# Antibody Fv replacements against a bacterial AMP-binding enzyme C-terminal domain-containing protein

Target (residues unprefixed): MVEGRLDNGFISGGENIQPEAIEQRLVDHPSVAQALVVPVPHPEWGERPVAFIDWHGETVTEQALSAWVRETLPGFIVPDAWLAWPPGVGFKPSRKQFSELARAHANLAV

Starting Fv (heavy chain H: and light chain L:, each numbered sequentially): VH: EVQLQESGAELVRPGTSVKMSCKAAGYDFTEYRMGWVKQRPGHGLEWIGDILPRFNSINYNEKFKGKATLTADTSSSTAYMQLSSLTSEDSALYYCARTDNDPEEMEDYWGQGTLVTVSA VL: DIVMTQSPASLSASVGETVTITCRASENVNKFLTWYQQKQGKSPQLLVYNANKLAEGVPSRFSGSGSGTQFSLKINSLQPEDFGSYYCQHLLLLPLTFGTGTKLEIK

The two are predicted to dock like this:
């Protein structure tokens, strides 16, 4: 069984990234209720992972989450940005919706 | 060389608003969080919040929600903080600061501070 | 909110002495603790991050230690430029609260 949907994978700096691997590591954190990781265009690396986090309660810092991911996964997989879970997402998170939200915000950086 | 230049001192009346700026140079403004810190004499330092300009992603200390509004203008590499409904408790020195999130080599850069004085 | 309490609030020492400043967190902050130095009239500057790692350019006479809820900053062989205020801050979860501060004065 593959570790995630093969069609969700993307290339970042020549490395294959499966967003589900990052998502699984993040939800293992006691403060994280849900996580969704999407690729966002990057001028140097092609695409980079960006994470949306839905918290159980208190918001944990990016420094602490990055360290958490690095405990078991390679450094290149660590998301570049950590965004709040959008309000009113409904029944199931849509990876396409989240990708559009992340890309819309990233257009300010291009 | 990284530089953060804050706007000048403000003398303002209670109940009004003030907006201060932090102009960044020497690095990619969009890729690092810009934080804001309050310092009152005898009260130490308080973290207000931060903003990641690339994604307009903002964190607030709950204590300052409704008081402070953080924004960023990527075209001018300038972060802003607006304080509303000013009271004497808002009289303080306000710093902008960029901290690096690199777990292997963390760095910081601070502005010189903006003094806000709220006087009746 | 995690409360950060420093001890002592102020400290007088002579050049050449060794001093230790402590920071206590009300909750476990793991190793996510920083130390800042602030000289009078100046902005704070990072000294130590992740509890025990020195920031670039910080002299080796500074050292940080601790984890969880108890942390220390040690300054060996004080120099004239070391006098000022010192603050800890945790970086575990929001809000990123600062310690109450320690003023280090020349005796």
């Amino acid at each position: 069984m593959v570790e995630g949907r093969l069609d969700n994978g993307f290339i970042s700096g020549g490395e294959n990234i499966q967003p589900e691997a990052i998502e699984q590591r993040l939800v293992d954190h006691p403060s994280v209720a849900q996580a969704l990781v999407v690729p966002v265009p990057h001028p140097e690396w092609g695409e980079r992972p960006v994470a949306f986090i839905d918290w159980h309660g208190e918001t944990v810092t990016e420094q602490a989450l990055s360290a958490w991911v690095r405990e078991t996964l390679p450094g290149f997989i660590v998301p570049d940005a950590w965004l709040a879970w959008p309000p009113g997402v409904g029944f199931k998170p849509s990876r396409k919706q989240f990708s559009e939200l992340a890309r819309a915000h990233a257009n300010l950086a291009v | 060389e990284v530089q953060l230049q804050e706007s000048g001192a403000e003398l303002v009346r209670p109940g009004t608003s003030v907006k201060m700026s932090c102009k960044a140079a020497g690095y990619d403004f969009t890729e690092y969080r810009m934080g804001w810190v309050k310092q009152r004499p005898g009260h130490g330092l308080e973290w207000i919040g931060d903003i990641l300009p690339r994604f307009n992603s903002i964190n607030y200390n709950e204590k300052f929600k409704g008081k402070a509004t953080l924004t960023a203008d990527t075209s001018s590499s300038t972060a802003y903080m607006q304080l509303s409904s000013l009271t004497s408790e808002d009289s303080a020195l306000y710093y902008c600061a960029r901290t690096d999130n690199d777990p292997e080599e963390m760095e910081d850069y601070w502005g010189q501070g903006t003094l806000v004085t709220v006087s009746a | 909110d995690i409360v950060m309490t420093q001890s002592p609030a102020s400290l007088s020492a002579s050049v050449g002495e060794t001093v230790t400043i402590t920071c206590r967190a009300s909750e476990n902050v793991n190793k996510f603790l920083t130390w800042y130095q602030q000289k009078q009239g100046k902005s704070p500057q990072l000294l130590v991050y992740n509890a025990n790692k020195l920031a670039e350019g910080v002299p080796s006479r500074f050292s940080g230690s601790g984890s969880g809820t108890q942390f220390s900053l040690k300054i060996n062989s004080l120099q004239p430029e070391d006098f000022g205020s010192y603050y800890c801050q945790h970086l575990l979860l929001l809000p990123l609260t600062f310690g109450t501060g320690t003023k280090l004065e020349i005796k």

All structures and effects come from comparing computed models, not from measurement.

## H:p.Phe55His and H:p.Asn56Arg

This pair is predicted to be strongly affinity-reducing. In CDR-H2 of the parent sequence, H:Phe55 rests against Val40, Val50, Ala81, Leu83, His105 and Ala106, while H:Asn56 has no stable contact. The mutant cannot be placed reliably. Histidine may be too polar for this largely hydrophobic patch, although its effect is not isolated.

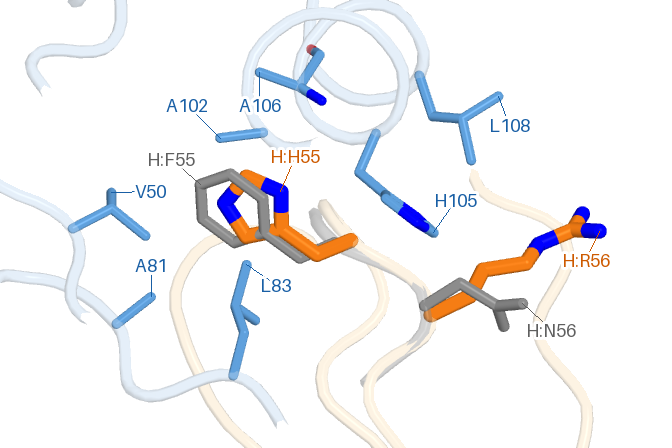
H:p.Phe55His and H:p.Asn56Arg overlaid on the parent pose near Val50, Leu83 and Leu108, with old side chains gray, new ones orange and target residues blue. These views use one predicted model apiece and draw its polar contacts as dashes; the text counts only contacts that most of the models share.

## H:p.Phe55Gln and L:p.Phe32Trp

With these replacements, predicted affinity falls sharply, and no dependable pose emerges. Glutamine brings a polar amide to the hydrophobic patch. Tryptophan enlarges the CDR-L1 ring that lies against Ala64 and Ala67 on a target helix. Either could disrupt packing.

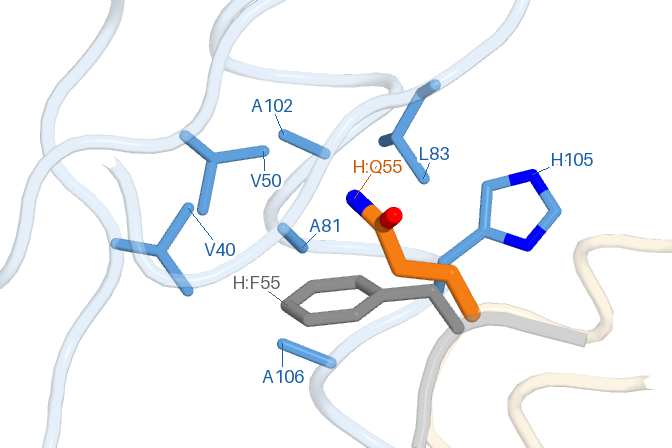
H:p.Phe55Gln overlaid on the parent pose among Val40, Val50, Ala81 and Leu83.

## L:p.Phe32Ile and L:p.Leu93Ile

This mutant's modelled affinity seems about the same as that of the parent sequence, which is retained. L:Ile32 keeps Ala64 but loses Ala67, while L:Ile93 in CDR-L3 adds Val60 to its contact with Glu58. Elsewhere, H:Glu31 meets His42, H:Asn101 hydrogen-bonds to Ser66 and H:Glu104 lies against Arg70. Gains and losses may cancel.

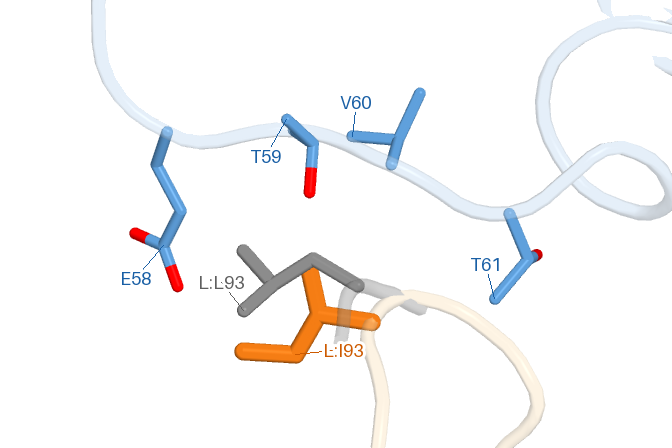
L:p.Leu93Ile beside Glu58, Thr59, Val60 and Thr61.

## H:p.Asn56Gly, L:p.Asn30Ile and L:p.Leu92Phe

On evaluation, this mutant is predicted to bind far more weakly than the parent sequence, with no reliable pose. Neither asparagine has a persistent target contact, whereas L:Leu92 hydrogen-bonds to Thr61 through its backbone. Phenylalanine retains those backbone atoms, so the contacts do not explain the loss.

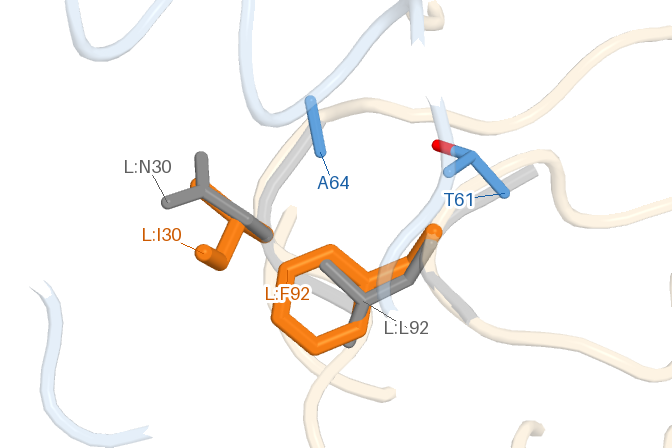
L:p.Leu92Phe and L:p.Asn30Ile overlaid on the parent pose near Thr61 and Ala64.

## H:p.Phe55Tyr, L:p.Asn50Leu and L:p.Leu94Glu

When these replacements are introduced, the modelled complex is much weaker and its arrangement uncertain. L:Asn50 has no steady partner, but L:Leu94 lies against Thr59 and shares a backbone hydrogen bond with it. Glutamate may be unwelcome on a target loop that carries Glu58, and tyrosine's hydroxyl may not fit the hydrophobic patch.

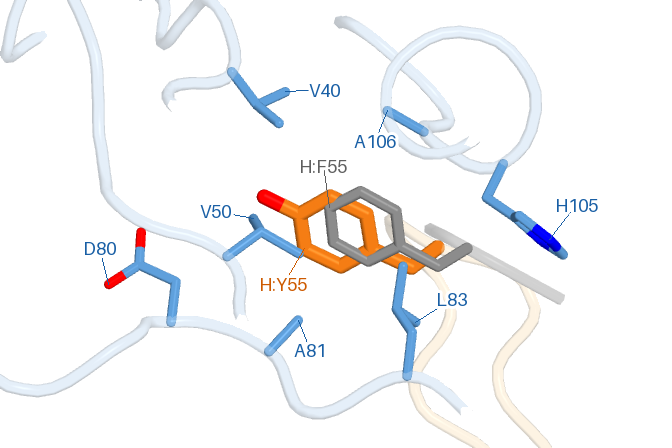
H:p.Phe55Tyr among Val40, Val50, Asp80, Ala81 and Leu83.

## H:p.Arg33Thr and L:p.Leu92Arg

According to the prediction, this mutant binds far worse than the parent sequence and has no trustworthy pose. H:Arg33 in CDR-H1 forms a salt bridge with Glu62, which short, neutral threonine cannot reproduce. That is a plausible cause, though the new charge beside Thr61 may contribute.

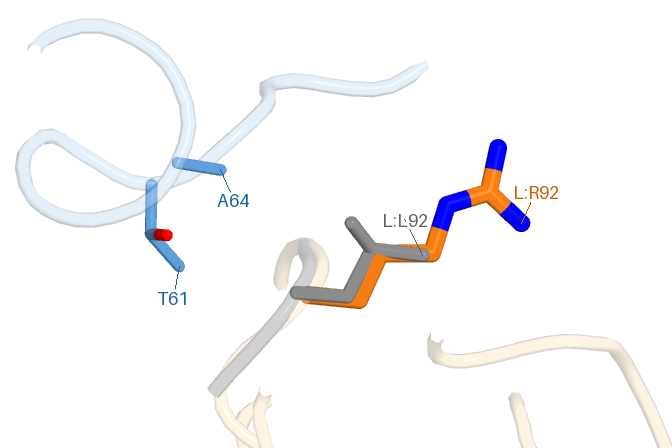
L:p.Leu92Arg overlaid on the parent pose near Thr61 and Ala64.

## H:p.Leu52Phe, L:p.Leu92Met and L:p.Leu94Gln

This combination is annotated as strongly affinity-reducing in the model, which finds no convincing pose. H:Leu52 only grazes Ala81, but a ring there might crowd the interface. The light-chain replacements alter both residues whose backbones hold Thr59 and Thr61. The cause is unresolved.

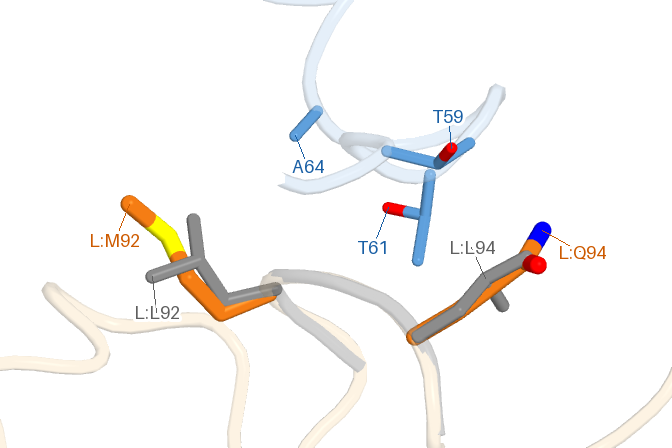
L:p.Leu92Met and L:p.Leu94Gln overlaid on the parent pose near Thr59, Thr61 and Ala64.

## L:p.Phe32Tyr, L:p.Asn50Ile and L:p.Leu94Val

With these replacements, computed affinity drops steeply, leaving the binding mode undefined. Tyrosine adds a hydroxyl near Ala64 and Ala67, isoleucine removes an unpaired amide from CDR-L2, and valine shortens the side chain against Thr59. Altered packing is possible, but no single replacement can be blamed.

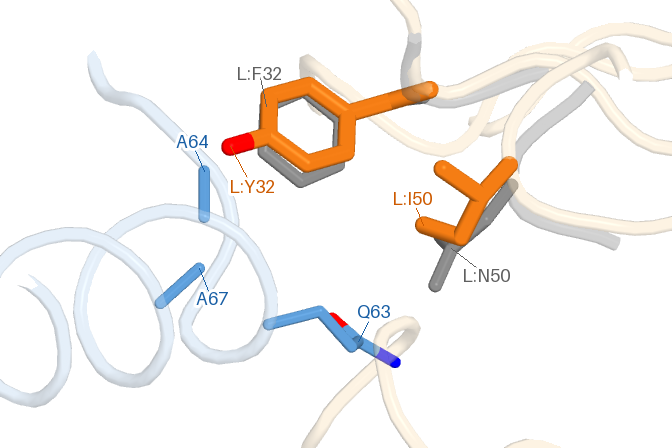
L:p.Phe32Tyr and L:p.Asn50Ile near Gln63, Ala64 and Ala67.

## H:p.Arg54Ile and L:p.Leu94Ser

This mutant's predicted affinity appears far lower than that of the parent sequence, and its placement is unreliable. H:Arg54 hydrogen-bonds to the Pro41 backbone and touches Ala109. Isoleucine's side chain cannot donate that bond, while serine offers Thr59 little packing surface, so both halves of the interface may suffer.

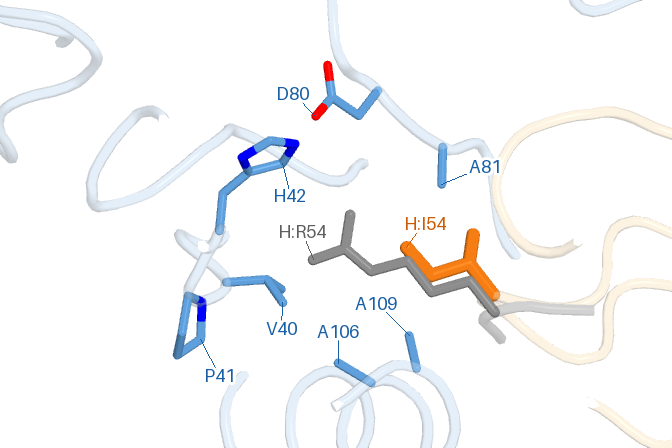
H:p.Arg54Ile overlaid on the parent pose near Pro41, Asp80 and Ala109.

## H:p.Arg33Lys, H:p.Asn56Arg and L:p.Leu92Asn

On evaluation, this mutant is predicted to bind far more strongly, and it becomes the parent sequence. H:Lys33 preserves the Glu62 salt bridge, and L:Asn92 preserves the backbone bonds to Thr61. H:Arg56 reaches Leu108, where asparagine had no stable contact, and H:Asn101 now also packs against Glu62. Extending the interface while keeping its anchors may explain the gain, but the contributions are not separable.

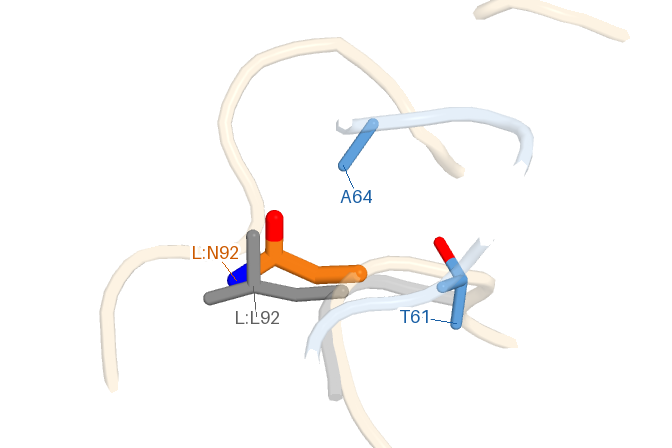
L:p.Leu92Asn beside Thr61 and Ala64.

## H:p.Phe55Thr and L:p.Asn92His

When this pair is introduced, the predicted complex is much weaker, with no dependable pose. Threonine is probably too small and polar to cover Val40, Ala81 and Leu83, though histidine beside Thr61 may also matter. Every mutant so far that lacks H:Phe55 fares badly, always with accompanying replacements.

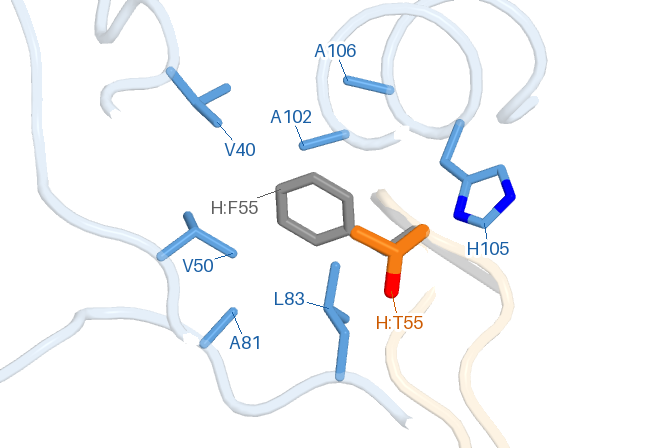
H:p.Phe55Thr overlaid on the parent pose among Val40, Ala81, Leu83 and His105.

## H:p.Arg56Ser, H:p.Asn101Asp and L:p.Leu93Tyr

The model has this mutant binding far worse than the parent sequence. H:Ser56 only brushes Leu108 and Ala109, and L:Tyr93 keeps Glu58 but loses Val60. In CDR-H3, H:Asn101 hydrogen-bonds to Glu62 and Gln63; aspartate loses those bonds and sets a negative charge near Glu62. Repulsion and thinner packing probably combine.

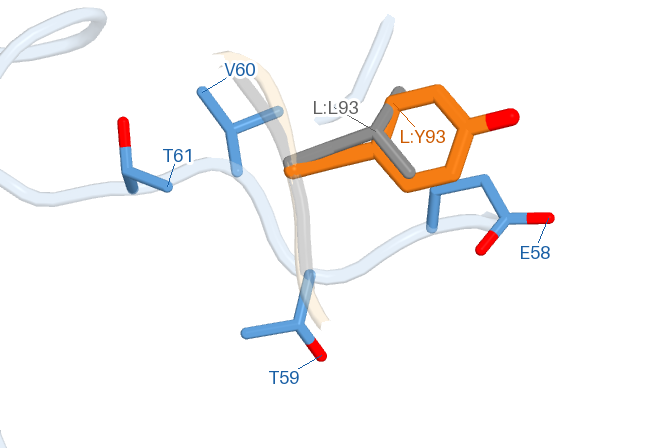
L:p.Leu93Tyr beside Glu58, Thr59, Val60 and Thr61.

## L:p.Phe32Gln and L:p.Leu94Ile

The computed annotation for this pair is strongly affinity-reducing, and no reliable pose is found. Glutamine replaces the nonpolar face covering Ala64 and Ala67 with a flexible amide. This seems more disruptive than exchanging leucine for its isomer at Thr59, though neither is tested alone.

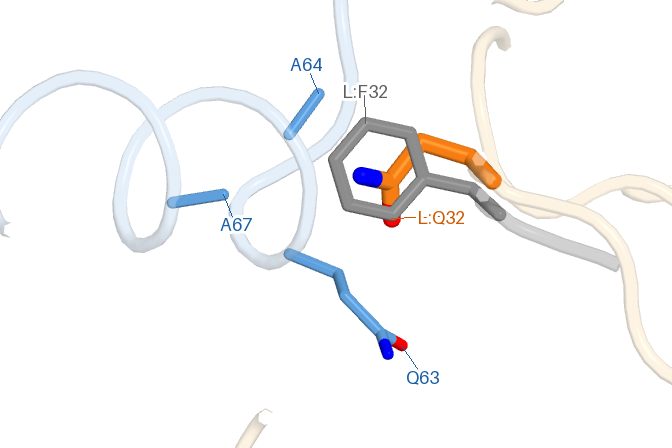
L:p.Phe32Gln near Gln63, Ala64 and Ala67.

## H:p.Lys33Ser, H:p.Glu104Tyr and L:p.Phe32Tyr

With these replacements, predicted affinity falls sharply and the pose becomes uncertain. They remove the charges behind the salt bridges from H:Lys33 to Glu62 and from H:Glu104 to Arg70, and add a hydroxyl near Ala64 and Ala67. All three may loosen the hold on the same target helix.

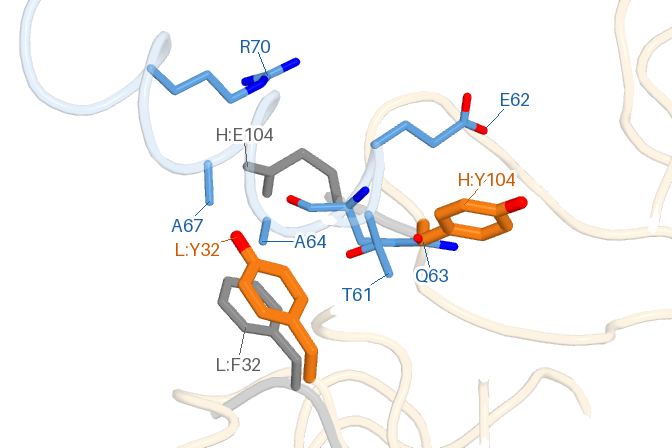
L:p.Phe32Tyr and H:p.Glu104Tyr overlaid on the parent pose near Glu62, Ala64, Ala67 and Arg70.

## H:p.Glu31Arg and L:p.Leu94Ile

This mutant's modelled affinity seems lower than that of the parent sequence. H:Arg31 skims His42 as glutamate does, L:Ile94 keeps the packing and backbone bond with Thr59, and H:Arg54 gains contact with Ala109. These contacts do not explain the decline. The retained pose does suggest that L:p.Phe32Gln caused the earlier loss of pose.

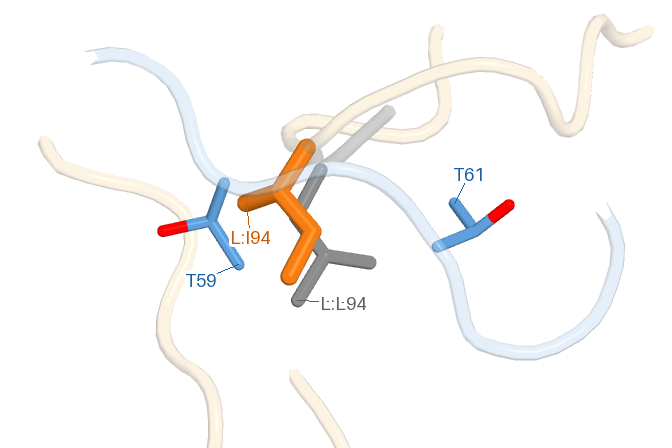
L:p.Leu94Ile beside Thr59 and Thr61.

## H:p.Asp108Glu and L:p.Leu91Thr

On evaluation, this mutant is predicted to bind more strongly than the parent sequence and is carried forward. L:Thr91 keeps leucine's backbone bond to Thr61 and adds a hydrogen bond to Gln63, which also gains contacts with H:Met106 and L:Asn50. Neither H:Asp108 nor H:Glu108 steadily touches the target. The network around Gln63 is a plausible explanation, although an indirect heavy-chain effect remains possible.

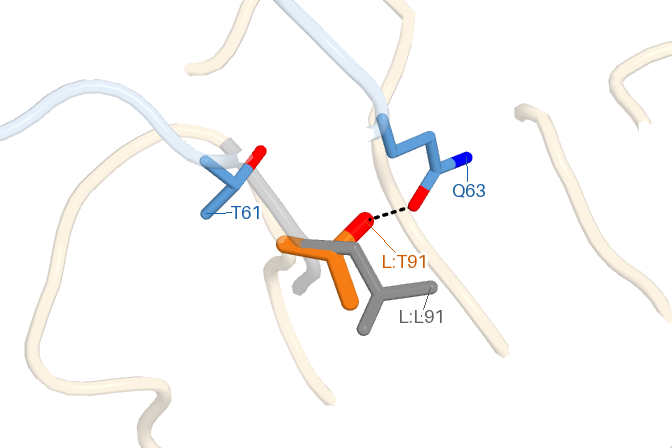
L:p.Leu91Thr beside Thr61 and Gln63.

## Final design and target preferences

The best design carries H:p.Arg33Lys, H:p.Asn56Arg, H:p.Asp108Glu, L:p.Leu91Thr and L:p.Leu92Asn. It is predicted to bind far better than the starting Fv, with moderate confidence in the interface.

Final sequence: VH: EVQLQESGAELVRPGTSVKMSCKAAGYDFTEYKMGWVKQRPGHGLEWIGDILPRFRSINYNEKFKGKATLTADTSSSTAYMQLSSLTSEDSALYYCARTDNDPEEMEEYWGQGTLVTVSA VL: DIVMTQSPASLSASVGETVTITCRASENVNKFLTWYQQKQGKSPQLLVYNANKLAEGVPSRFSGSGSGTQFSLKINSLQPEDFGSYYCQHTNLLPLTFGTGTKLEIK

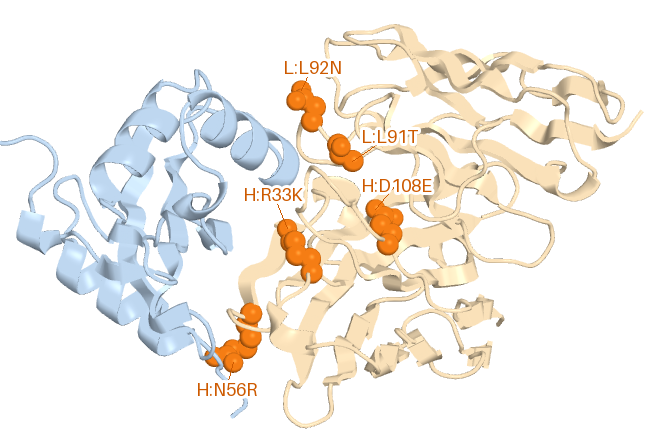
The whole final complex, with the target pale blue, the binder pale orange and side chains that differ from the start as orange spheres.

On the heavy chain, the predictions favor H:Phe55 on the hydrophobic patch around Val40, Val50, Ala81 and Leu83, and a positive side chain such as H:Lys33 opposite Glu62. H:Arg54 supplies a hydrogen bond to the Pro41 backbone and, in the final model, a salt bridge to Asp80. H:Arg56 accompanies the largest gain, but its Leu108 contact is not among those of the final interface.

On the light chain, they favor a nonpolar residue such as L:Phe32 over Ala64 and Ala67, and hydrogen-bonding partners such as L:Thr91 and L:Asn50 for Gln63. CDR-L3 holds Thr59 and Thr61 through its backbone, with L:Asn92 accommodated and L:Leu93 and L:Leu94 packing along the target loop.

The predictions argue against polar substitutes for either phenylalanine, loss of the charge pairs on the helix, negative charge near Glu62 and replacement of L:Leu94. Because every mutant combines replacements, each of these preferences remains an inference.